# Nanobody replacements at a loop-rich site on a DUF4242 protein

A proline, set in a loop between an isoleucine and a glycine, marks this site on a bacterial DUF4242 domain-containing protein. Around it lie a strand, one face of a helix and neighboring loops.

Target sequence: MKTIQIILVLIVFTMHYTQAQQKNQSAIKNNDSMKTYVIERIIPGAGNLTPEQLKAISQTSCTVLKEMGPRISWQHSYVTGDKVYCVYKAENKETIDEHAKKGGFPANSVNEVATIISPVTAEQ

Starting nanobody (VHH) sequence: EVQLVESGGGLVQPGRSLTLSCAASGFTIDINNLGWYRQAPGKQRELVAAIGGDKTQYADSVKGRFTISRDNAKNSIYLQMNSLRPEDTALYYCAAFRLKSLGTYWGQGTQVTVSS

Folding the sequences together gives this model.
Amino acid sequence: MKTIQIILVLIVFTMHYTQAQQKNQSAIKNNDSMKTYVIERIIPGAGNLTPEQLKAISQTSCTVLKEMGPRISWQHSYVTGDKVYCVYKAENKETIDEHAKKGGFPANSVNEVATIISPVTAEQ
Amino acid sequence: EVQLVESGGGLVQPGRSLTLSCAASGFTIDINNLGWYRQAPGKQRELVAAIGGDKTQYADSVKGRFTISRDNAKNSIYLQMNSLRPEDTALYYCAAFRLKSLGTYWGQGTQVTVSS
């Protein structure tokens, strides 16, 4: 009885470990080919959306991202008065457009990020 | 099918007033965010006014002259435009963000021309 329980626990731990390793490998591989995009979305009254509404919007985005797999990754979004600026990593612009279409989100412009600058840039 | 139909545009003299209407069908406007946008030739489309819940927003260029309102019984929004200027000349669009579908929907636009 004890020996069978130990074997079953080891099998389950091994299965979780290998699944975690596979996910890490896929994420690393996709990041090598990924580009960064800023998407402008026109949403009347976006700055007045409630936390509950923003949560529902975010959940829909995440559901679509799960369907599309690791070739697209949502980083964060800035919600302004009537616009939302989303930062995504994706293989190409067409992948960004696919996410928008599947989720129903407007994608009024999709701009590939050439580079990122910050105060650190001023010191290099 | 979601539709937004604008009306009330036309040619008016500077200083005069117009009221734009936007009738929505295929959804109820009472829980959704709606707004008026305008696009002048050679310019980017810009927000004029928005309404969602009890809150309103206005572009600085129209504050004090334009008023957005909502009539849930008629499933419509309005834009009262007073003291019109030649710079207000544009194609005016109604837009709605529907929470259920998470999409922004647009009307066909109504032309407002302010000229002597």
């Amino acid at each position: 009885m004890k020996t069978i329980q130990i074997i079953l626990v080891l099998i389950v731990f091994t299965m979780h470990y290998t699944q975690a390793q596979q996910k890490n490998q896929s994420a690393i591989k996709n990041n090598d080919s990924m580009k960064t995009y800023v998407i402008e979305r026109i949403i009347p009254g976006a700055g007045n959306l409630t936390p509950e509404q923003l949560k529902a919007i975010s959940q829909t985005s995440c559901t679509v991202l799960k369907e599309m797999g690791p070739r697209i990754s949502w980083q964060h979004s800035y919600v302004t008065g009537d616009k939302v600026y989303c930062v995504y990593k994706a293989e190409n612009k067409e992948t960004i457009d696919e996410h928008a279409k599947k989720g129903g989100f407007p994608a009024n412009s999709v701009n590939e990020v050439a580079t990122i600058i910050s105060p650190v840039t001023a010191e290099q | 099918e979601v539709q937004l139909v604008e009306s009330g545009g036309g040619l008016v003299q500077p200083g005069r007033s117009l009221t734009l209407s936007c009738a929505a069908s295929g959804f109820t406007i009472d829980i959704n965010n709606l707004g008026w946008y305008r696009q002048a030739p050679g310019k980017q489309r810009e927000l004029v006014a928005a309404i969602g819940g009890d809150k309103t927003q206005y572009a600085d260029s129209v504050k004090g002259r334009f008023t957005i309102s909502r009539d849930n019984a008629k499933n419509s929004i309005y834009l009262q435009m007073n003291s019109l200027r030649p710079e207000d000349t544009a194609l005016y669009y109604c837009a709605a963000f529907r929470l259920k579908s998470l999409g922004t929907y647009w009307g066909q636009g109504t032309q407002v021309t302010v000229s002597s």

All structures and changes in binding described here come from computation, and none has been checked by experiment. Residues are numbered sequentially along each chain, with no antibody numbering scheme. Replacements are always in the binder, and each mutant is built from and compared with the working design, the best one so far.

At the start, the binder's CDR1 loop meets target Pro44 and Gly45, while CDR2 reaches target Asn48 and Gly81. CDR3 spans the helix and the loop holding target Phe105 and Pro106. Framework residues Tyr37, Leu47 and Trp106 together cover target Ile42, Pro44 and Asp82.

## Gly35→Leu

Binder Gly35, in CDR1, only grazes target Pro44. With leucine here, predicted affinity falls sharply, and the mutant cannot be placed reliably on the target. Glycine has no side chain, so it probably leaves room for the target loop that leucine takes away.

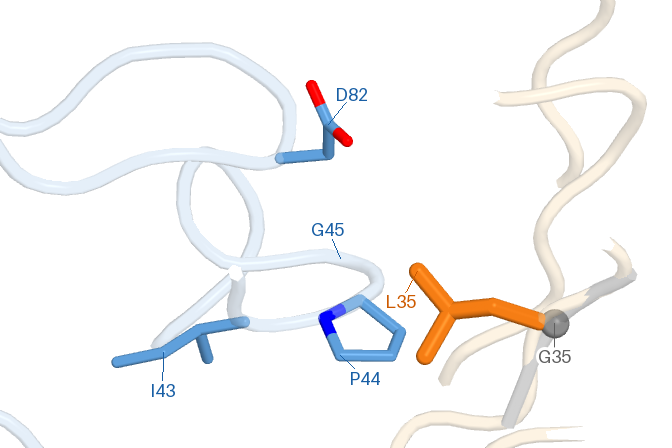
Gly35→Leu overlaid on the working design's pose, with the old residue gray, the new one orange and target Ile43, Pro44, Gly45 and Asp82 blue. Throughout, dashed lines are the polar contacts of just the one model drawn; the text goes by what most predictions agree on, which may be fewer bonds.

## Gln57→Tyr

In CDR2, Gln57 hydrogen-bonds to the backbone of target Gly81. The tyrosine mutant is a far poorer predicted binder, with no convincing bound arrangement. A rigid ring may be unable to put its polar group where the flexible glutamine puts its amide.

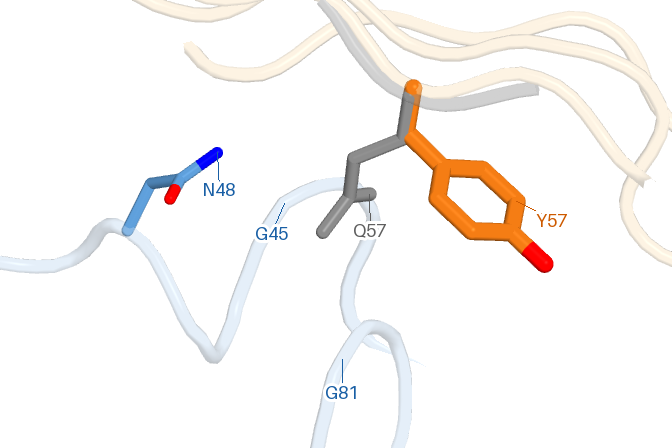
Gln57→Tyr overlaid on the working design's pose, beside target Gly45, Asn48 and Gly81.

## Leu102→Asn

Leu102 of CDR3 rests against target Ile57, Thr60 and Phe105. Asparagine makes the modelled interaction much stronger, and this mutant becomes the working design.

Asn102 keeps only the contact with target Phe105, but others appear. Binder Gly103 forms a backbone-to-backbone hydrogen bond with target Gly104, binder Phe97 meets target Pro44, and binder Tyr37 presses against target Asp82. Removing leucine may let the loop settle more comfortably, so a replacement has to be judged across the whole interface.

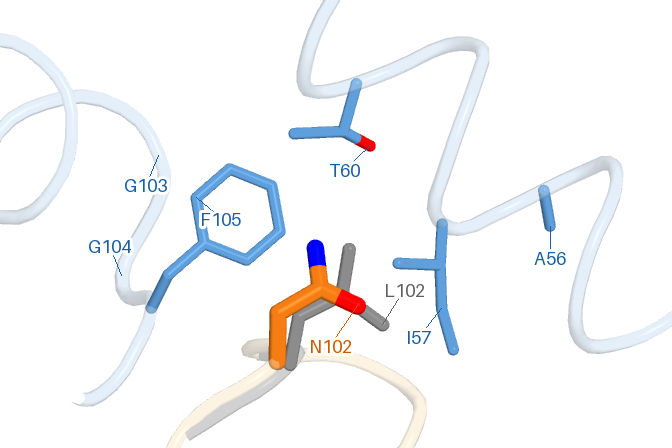
Leu102→Asn among target Ala56, Ile57, Thr60, Gly104 and Phe105.

## Ile31→Pro + Gln57→Thr + Phe97→Leu

Binder Ile31 brushes target Gln53, binder Gln57 bonds to target Gly81, and Phe97 in CDR3 lies against target Ile43, Pro44 and Ile57. The combination is computed to be strongly unfavorable.

Pro31 stays marginal, Thr57 bonds to target Asn48 instead, and Leu97 retains only target Ile43. Binder Thr104 also loses its hydrogen bond to the backbone of target Ile42. Reduced packing and lost backbone bonds are both plausible causes.

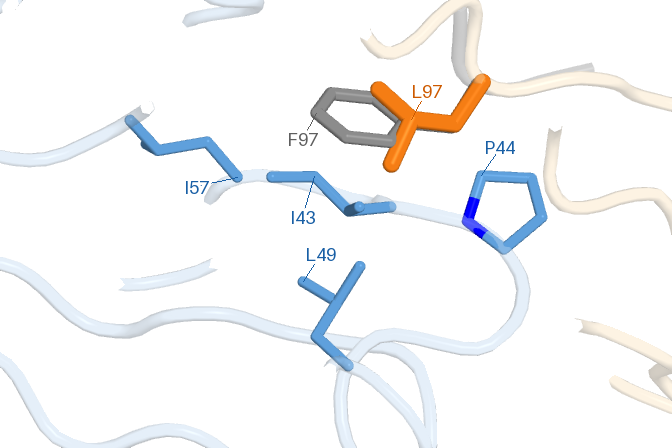
Phe97→Leu with target Ile43, Pro44, Leu49 and Ile57.

## Asn33→Pro + Gly35→Asn + Phe97→Trp

Asn33 in CDR1 lies against target Pro44 and Gly45 and hydrogen-bonds to their backbone. Binder Gly35 skims the same proline, which binder Phe97 touches along with target Ile43 and Ile57. Predicted affinity drops steeply, and no dependable complex emerges. Proline cannot donate a hydrogen bond, and the two enlarged side chains may crowd the target loop.

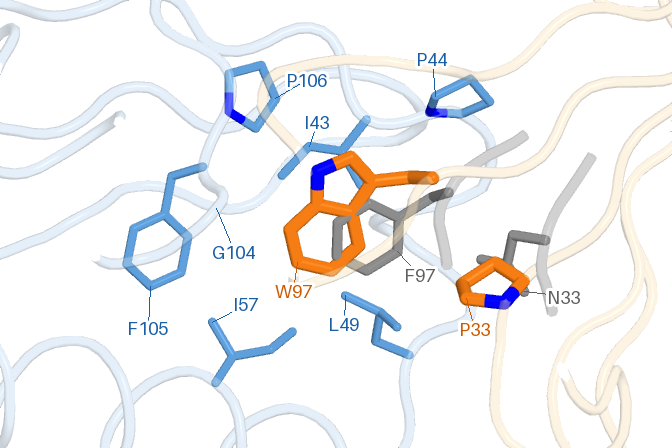
Phe97→Trp and Asn33→Pro near target Ile43, Pro44, Ile57 and Phe105.

## Asn33→Gly + Gly35→Arg + Lys55→Gln

Binder Asn33 and Gly35 face target Pro44, while Lys55 in CDR2 leans on target Asn48. The modelled interaction becomes much weaker, leaving the binder's placement uncertain. Losing the amide at 33 or forcing arginine into position 35 could each be responsible, and the effect of Gln55 cannot be separated from theirs.

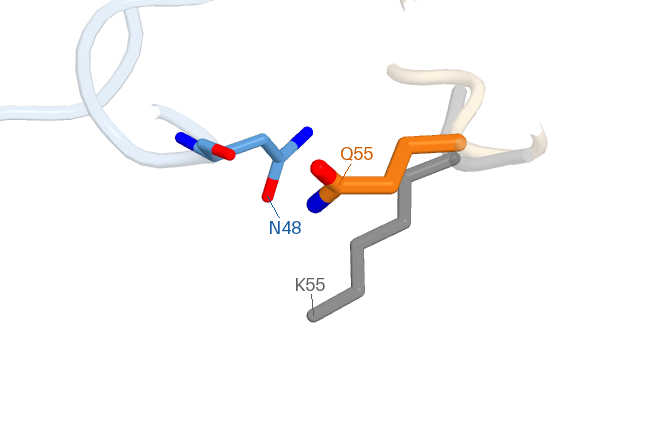
Lys55→Gln overlaid on the working design's pose, next to target Asn48.

## Arg98→Val + Leu99→Phe + Asn102→Gly

Within CDR3, Arg98 has no lasting target contact, Leu99 touches target Gln53, and Asn102 touches target Phe105. This mutant is a poorer predicted binder.

Val98 remains unengaged and Phe99 still meets target Gln53, but Gly102 only skims the target and binder Phe97 leaves target Pro44. Glycine may loosen CDR3, although the three replacements are not tested apart here.

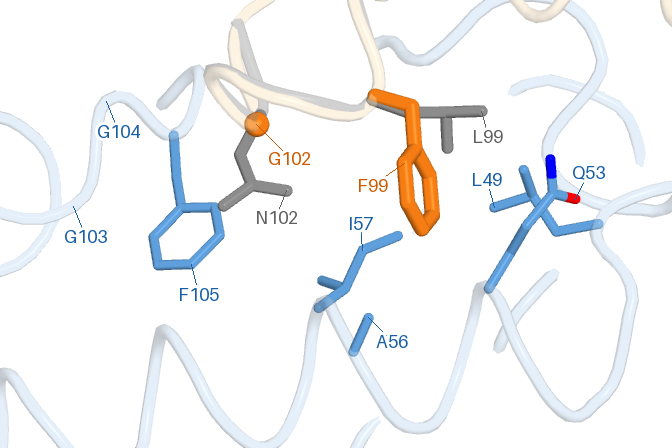
Asn102→Gly and Leu99→Phe with target Leu49, Gln53, Ile57 and Phe105.

## Gly103→Tyr + Thr104→Ile

Binder Gly103 shares a backbone hydrogen bond with target Gly104. Its CDR3 neighbor Thr104 bonds to the backbone of target Ile42 and rests on target Pro106. Replacing both is computed to be highly unfavorable.

Tyr103 hardly reaches target Gly104, while Ile104 contacts target Ile43 and Pro106. Both hydrogen bonds are gone, and the extra nonpolar surface apparently does not compensate.

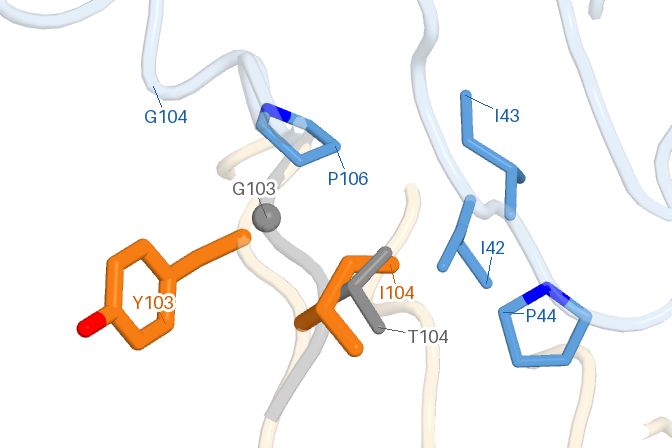
Thr104→Ile and Gly103→Tyr beside target Ile42, Ile43, Gly104 and Pro106.

## Asn102→Ile + Gly103→Asn

Binder Asn102 sits on target Phe105, and binder Gly103 bonds to target Gly104. With this pair replaced, predicted affinity falls a long way.

Ile102 reaches target Ile57, Thr60 and Phe105, as leucine does. Asn103 touches target Gly104 without the backbone bond, and binder Phe97 loses target Pro44. The pattern resembles the starting design, suggesting a return to a less favorable seating of CDR3.

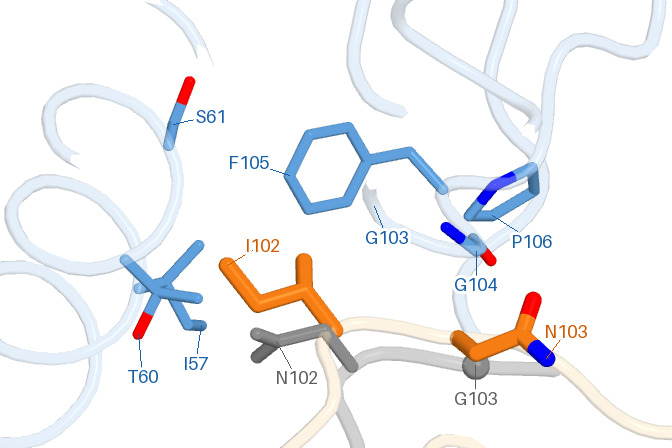
Asn102→Ile and Gly103→Asn near target Ile57, Thr60, Gly104 and Phe105.

## Thr104→Ile

Binder Thr104, which bonds to target Ile42 and touches target Pro106, now changes alone. The modelled interaction weakens greatly.

Isoleucine lies against target Ile42, Pro44 and Pro106 but makes no hydrogen bond, and binder Tyr37 loses its packing against target Asp82. Both side chains branch at the same carbon, so the likely cost is trading a bonding hydroxyl for a larger hydrocarbon group.

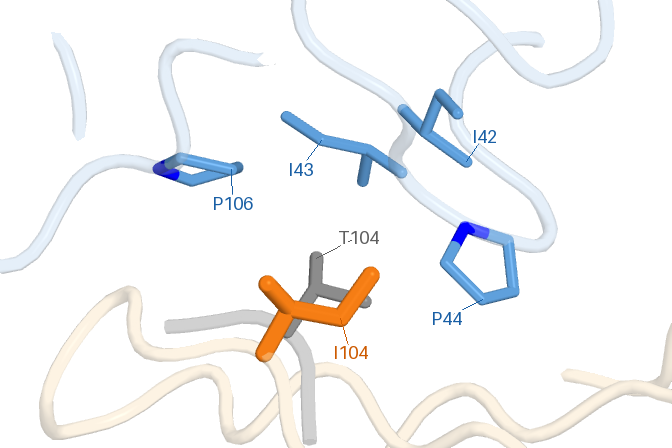
Thr104→Ile with target Ile42, Ile43, Pro44 and Pro106.

## Asn33→Trp + Gln57→Met + Asn102→Gly

Binder Asn33 and Gln57 hold the target backbone at Pro44, Gly45 and Gly81, while binder Asn102 contacts target Phe105. The result is a much poorer predicted binder with no trustworthy docking position. Three amides disappear together, and tryptophan may also be too large to fit against the proline loop.

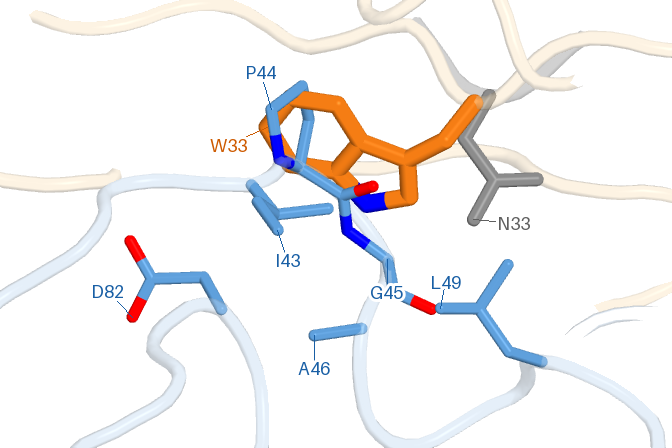
Asn33→Trp overlaid on the working design's pose, near target Ile43, Pro44, Gly45 and Ala46.

## Ile29→Val + Leu99→Phe

Ile29 in CDR1 makes no persistent target contact, and binder Leu99 touches target Gln53. Predicted affinity rises, and both replacements enter the working design.

Val29 stays out of the interface, whereas Phe99 adds target Leu49 to its contacts. Binder Asn33 loses its packing against target Gly45, as does binder Phe97 against target Pro44. The ring's wider nonpolar reach is a plausible explanation, though an indirect effect of Val29 remains possible.

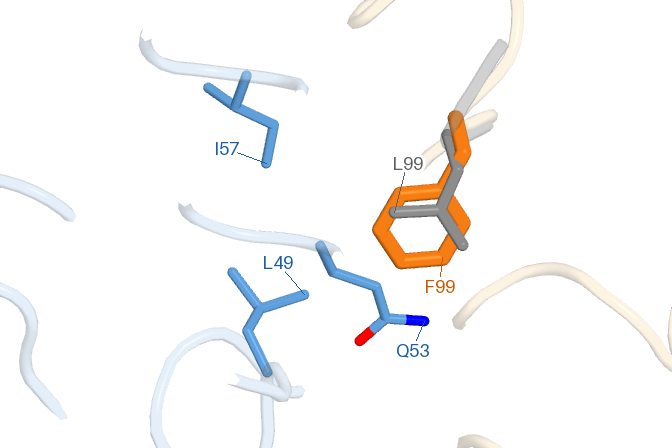
Leu99→Phe beside target Leu49, Gln53 and Ile57.

## Asn102→Gly + Gly103→Gln

Binder Asn102 touches target Phe105, with binder Gly103 next to target Gly104. This double replacement is computed to be very unfavorable, and the model offers no reliable binding mode. Shifting the glycine by one position may disturb how CDR3 turns, but there are no firm contacts to support that idea.

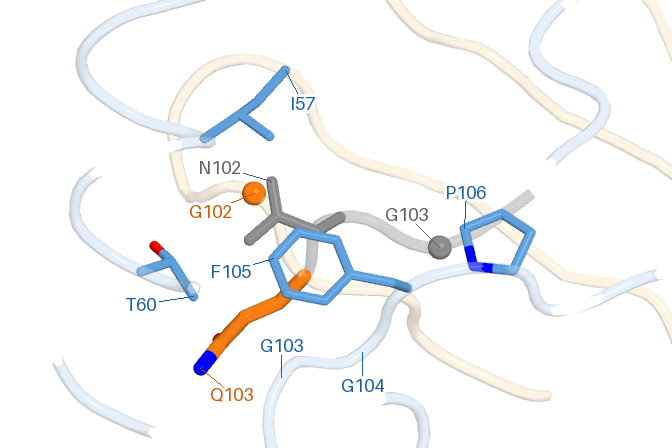
Asn102→Gly and Gly103→Gln with target Ile57, Thr60, Gly104 and Phe105.

## Asn102→Leu

Binder Asn102, against target Phe105, returns to its starting identity. The modelled interaction gets weaker, even though leucine regains target Ile57 and Thr60. Asparagine thus outranks leucine in two backgrounds. The contacts alone do not explain this, but leucine's forked nonpolar tip may fit awkwardly.

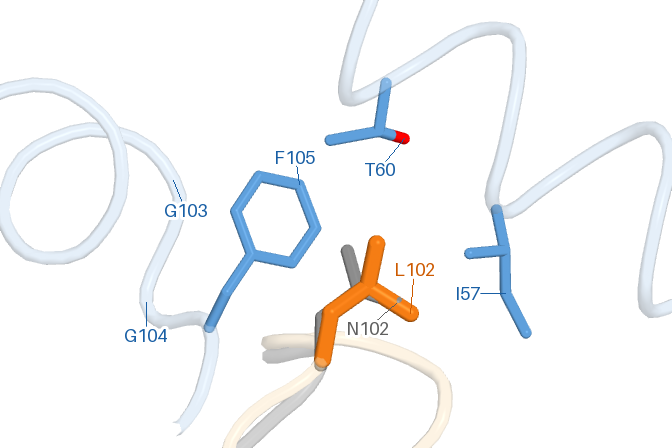
Asn102→Leu among target Ile57, Thr60, Gly104 and Phe105.

## Gly52→Ala + Ser101→Thr + Asn102→Met

Gly52 in CDR2 has no stable target contact. In CDR3, Ser101 grazes target Gly103 and Gly104, and Asn102 meets target Phe105. This mutant is a better predicted binder and becomes the working design.

Met102 spreads across target Ala56, Ile57, Thr60 and Phe105. Ala52 lightly touches target Gly45 and Asn48, Thr101 remains peripheral, and binder Tyr37 loses target Pro44. Flexible, unbranched methionine may follow the helix surface better than leucine can, but the gain belongs to the three replacements together.

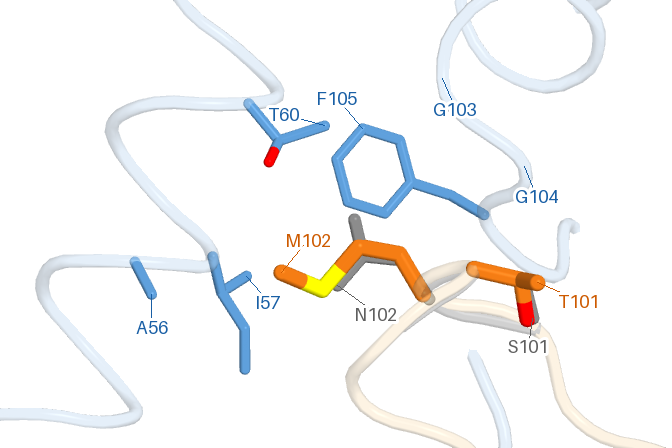
Asn102→Met and Ser101→Thr near target Ala56, Ile57, Thr60, Gly103 and Phe105.

## Ala95→Thr + Phe99→Met

Ala95, at the base of CDR3, just reaches target Pro44, and binder Phe99 covers target Leu49 and Gln53. Predicted affinity falls.

Binder Thr95, Ala50 and Phe97 all now press on target Pro44, while Met99 keeps target Gln53 and exchanges target Leu49 for Ile57. Either losing the ring or crowding the proline could outweigh the added contacts.

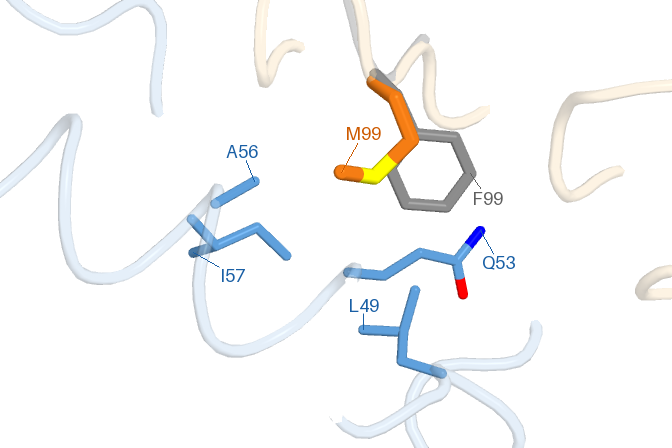
Phe99→Met with target Leu49, Gln53, Ala56 and Ile57.

## Asn33→Tyr + Phe99→His

Binder Asn33 bonds to the backbone of target Pro44 and Gly45, and binder Phe99 lies on target Leu49 and Gln53. The modelled interaction is far weaker, with no well-defined complex. Tyrosine probably cannot reproduce the short amide's bonding geometry, and histidine offers a more polar ring to the target's leucine.

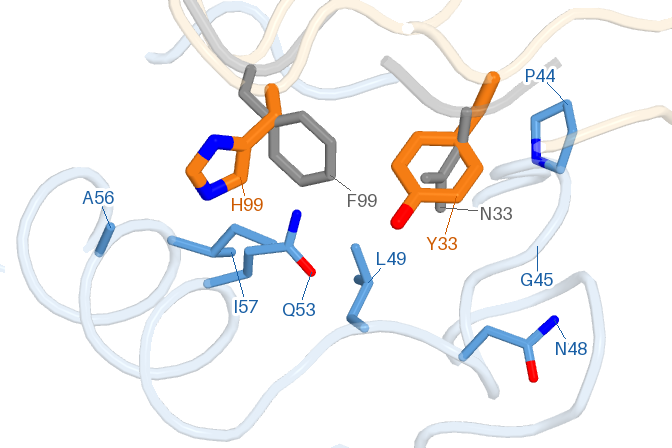
Asn33→Tyr and Phe99→His beside target Pro44, Gly45, Leu49 and Gln53.

## Phe97→Tyr

Binder Phe97 nestles against target Ile43 and Ile57. Adding a hydroxyl to its ring is computed to be unfavorable. Tyrosine keeps the same partners, so the contacts give no explanation. One possibility is the cost of stripping water from a polar group in nonpolar surroundings.

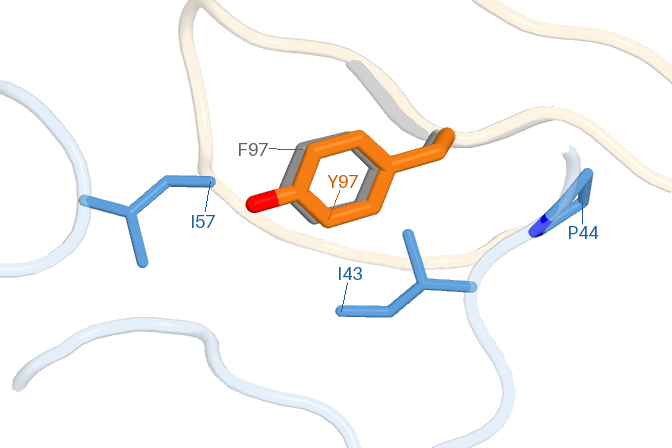
Phe97→Tyr with target Ile43, Pro44 and Ile57.

## Gly103→Ser

In the current working design, binder Gly103 only brushes target Gly104 and Pro106. With serine, predicted affinity is essentially unchanged, and glycine stays. Ser103 hydrogen-bonds to the backbone of target Gly104, but that bond may merely repay the interactions its hydroxyl gives up with water.

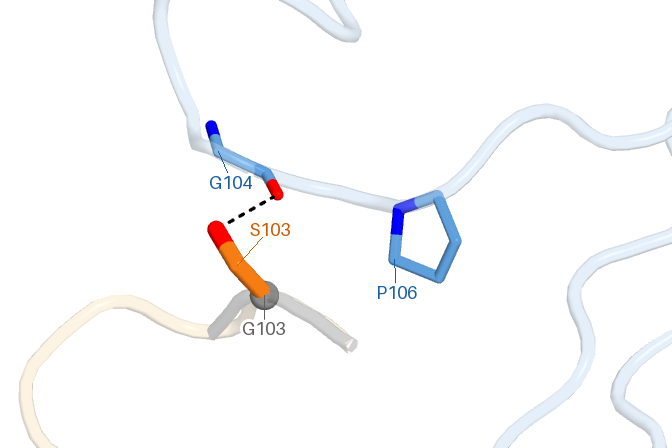
Gly103→Ser next to target Gly104 and Pro106.

## The resulting design

The best design overall carries Ile29→Val + Gly52→Ala + Leu99→Phe + Ser101→Thr + Leu102→Met relative to the start. Its predicted affinity is much higher, and its interface is modelled with confidence.

Final sequence: EVQLVESGGGLVQPGRSLTLSCAASGFTVDINNLGWYRQAPGKQRELVAAIAGDKTQYADSVKGRFTISRDNAKNSIYLQMNSLRPEDTALYYCAAFRFKTMGTYWGQGTQVTVSS

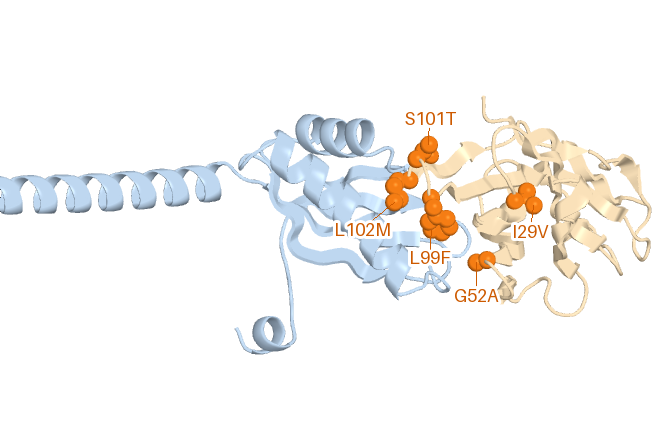
The whole complex, with the target pale blue, the binder pale orange and side chains that differ from the start as orange spheres.

## What this target wants from a binder

The predictions favor polar side chains that reach the target's backbone: binder Asn33 for target Pro44 and Gly45, binder Gln57 for target Gly81, and binder Thr104 for target Ile42. Single replacements support the last two, while the evidence for Asn33 comes only from combinations. Framework Tyr37, Leu47 and Trp106 cover target Ile42 and Asp82, with Tyr37 bonding to the aspartate, though none of the three is varied.

Toward the helix, the models prefer nonpolar side chains of particular shapes. Binder Phe97 suits target Ile43 and Ile57, binder Phe99 spans target Leu49 and Gln53, and binder Met102 bridges the helix and target Phe105, although the latter two arrive with other replacements. At binder position 102, asparagine also outranks leucine, so hydrophobicity alone is a poor guide.

The predictions argue against bulk at binder position 35, a ring hydroxyl at 97, and giving up a bond to the target backbone for more packing at 104. Binder position 103 accepts glycine or serine, whereas every combination with a larger residue there is computed to be strongly unfavorable.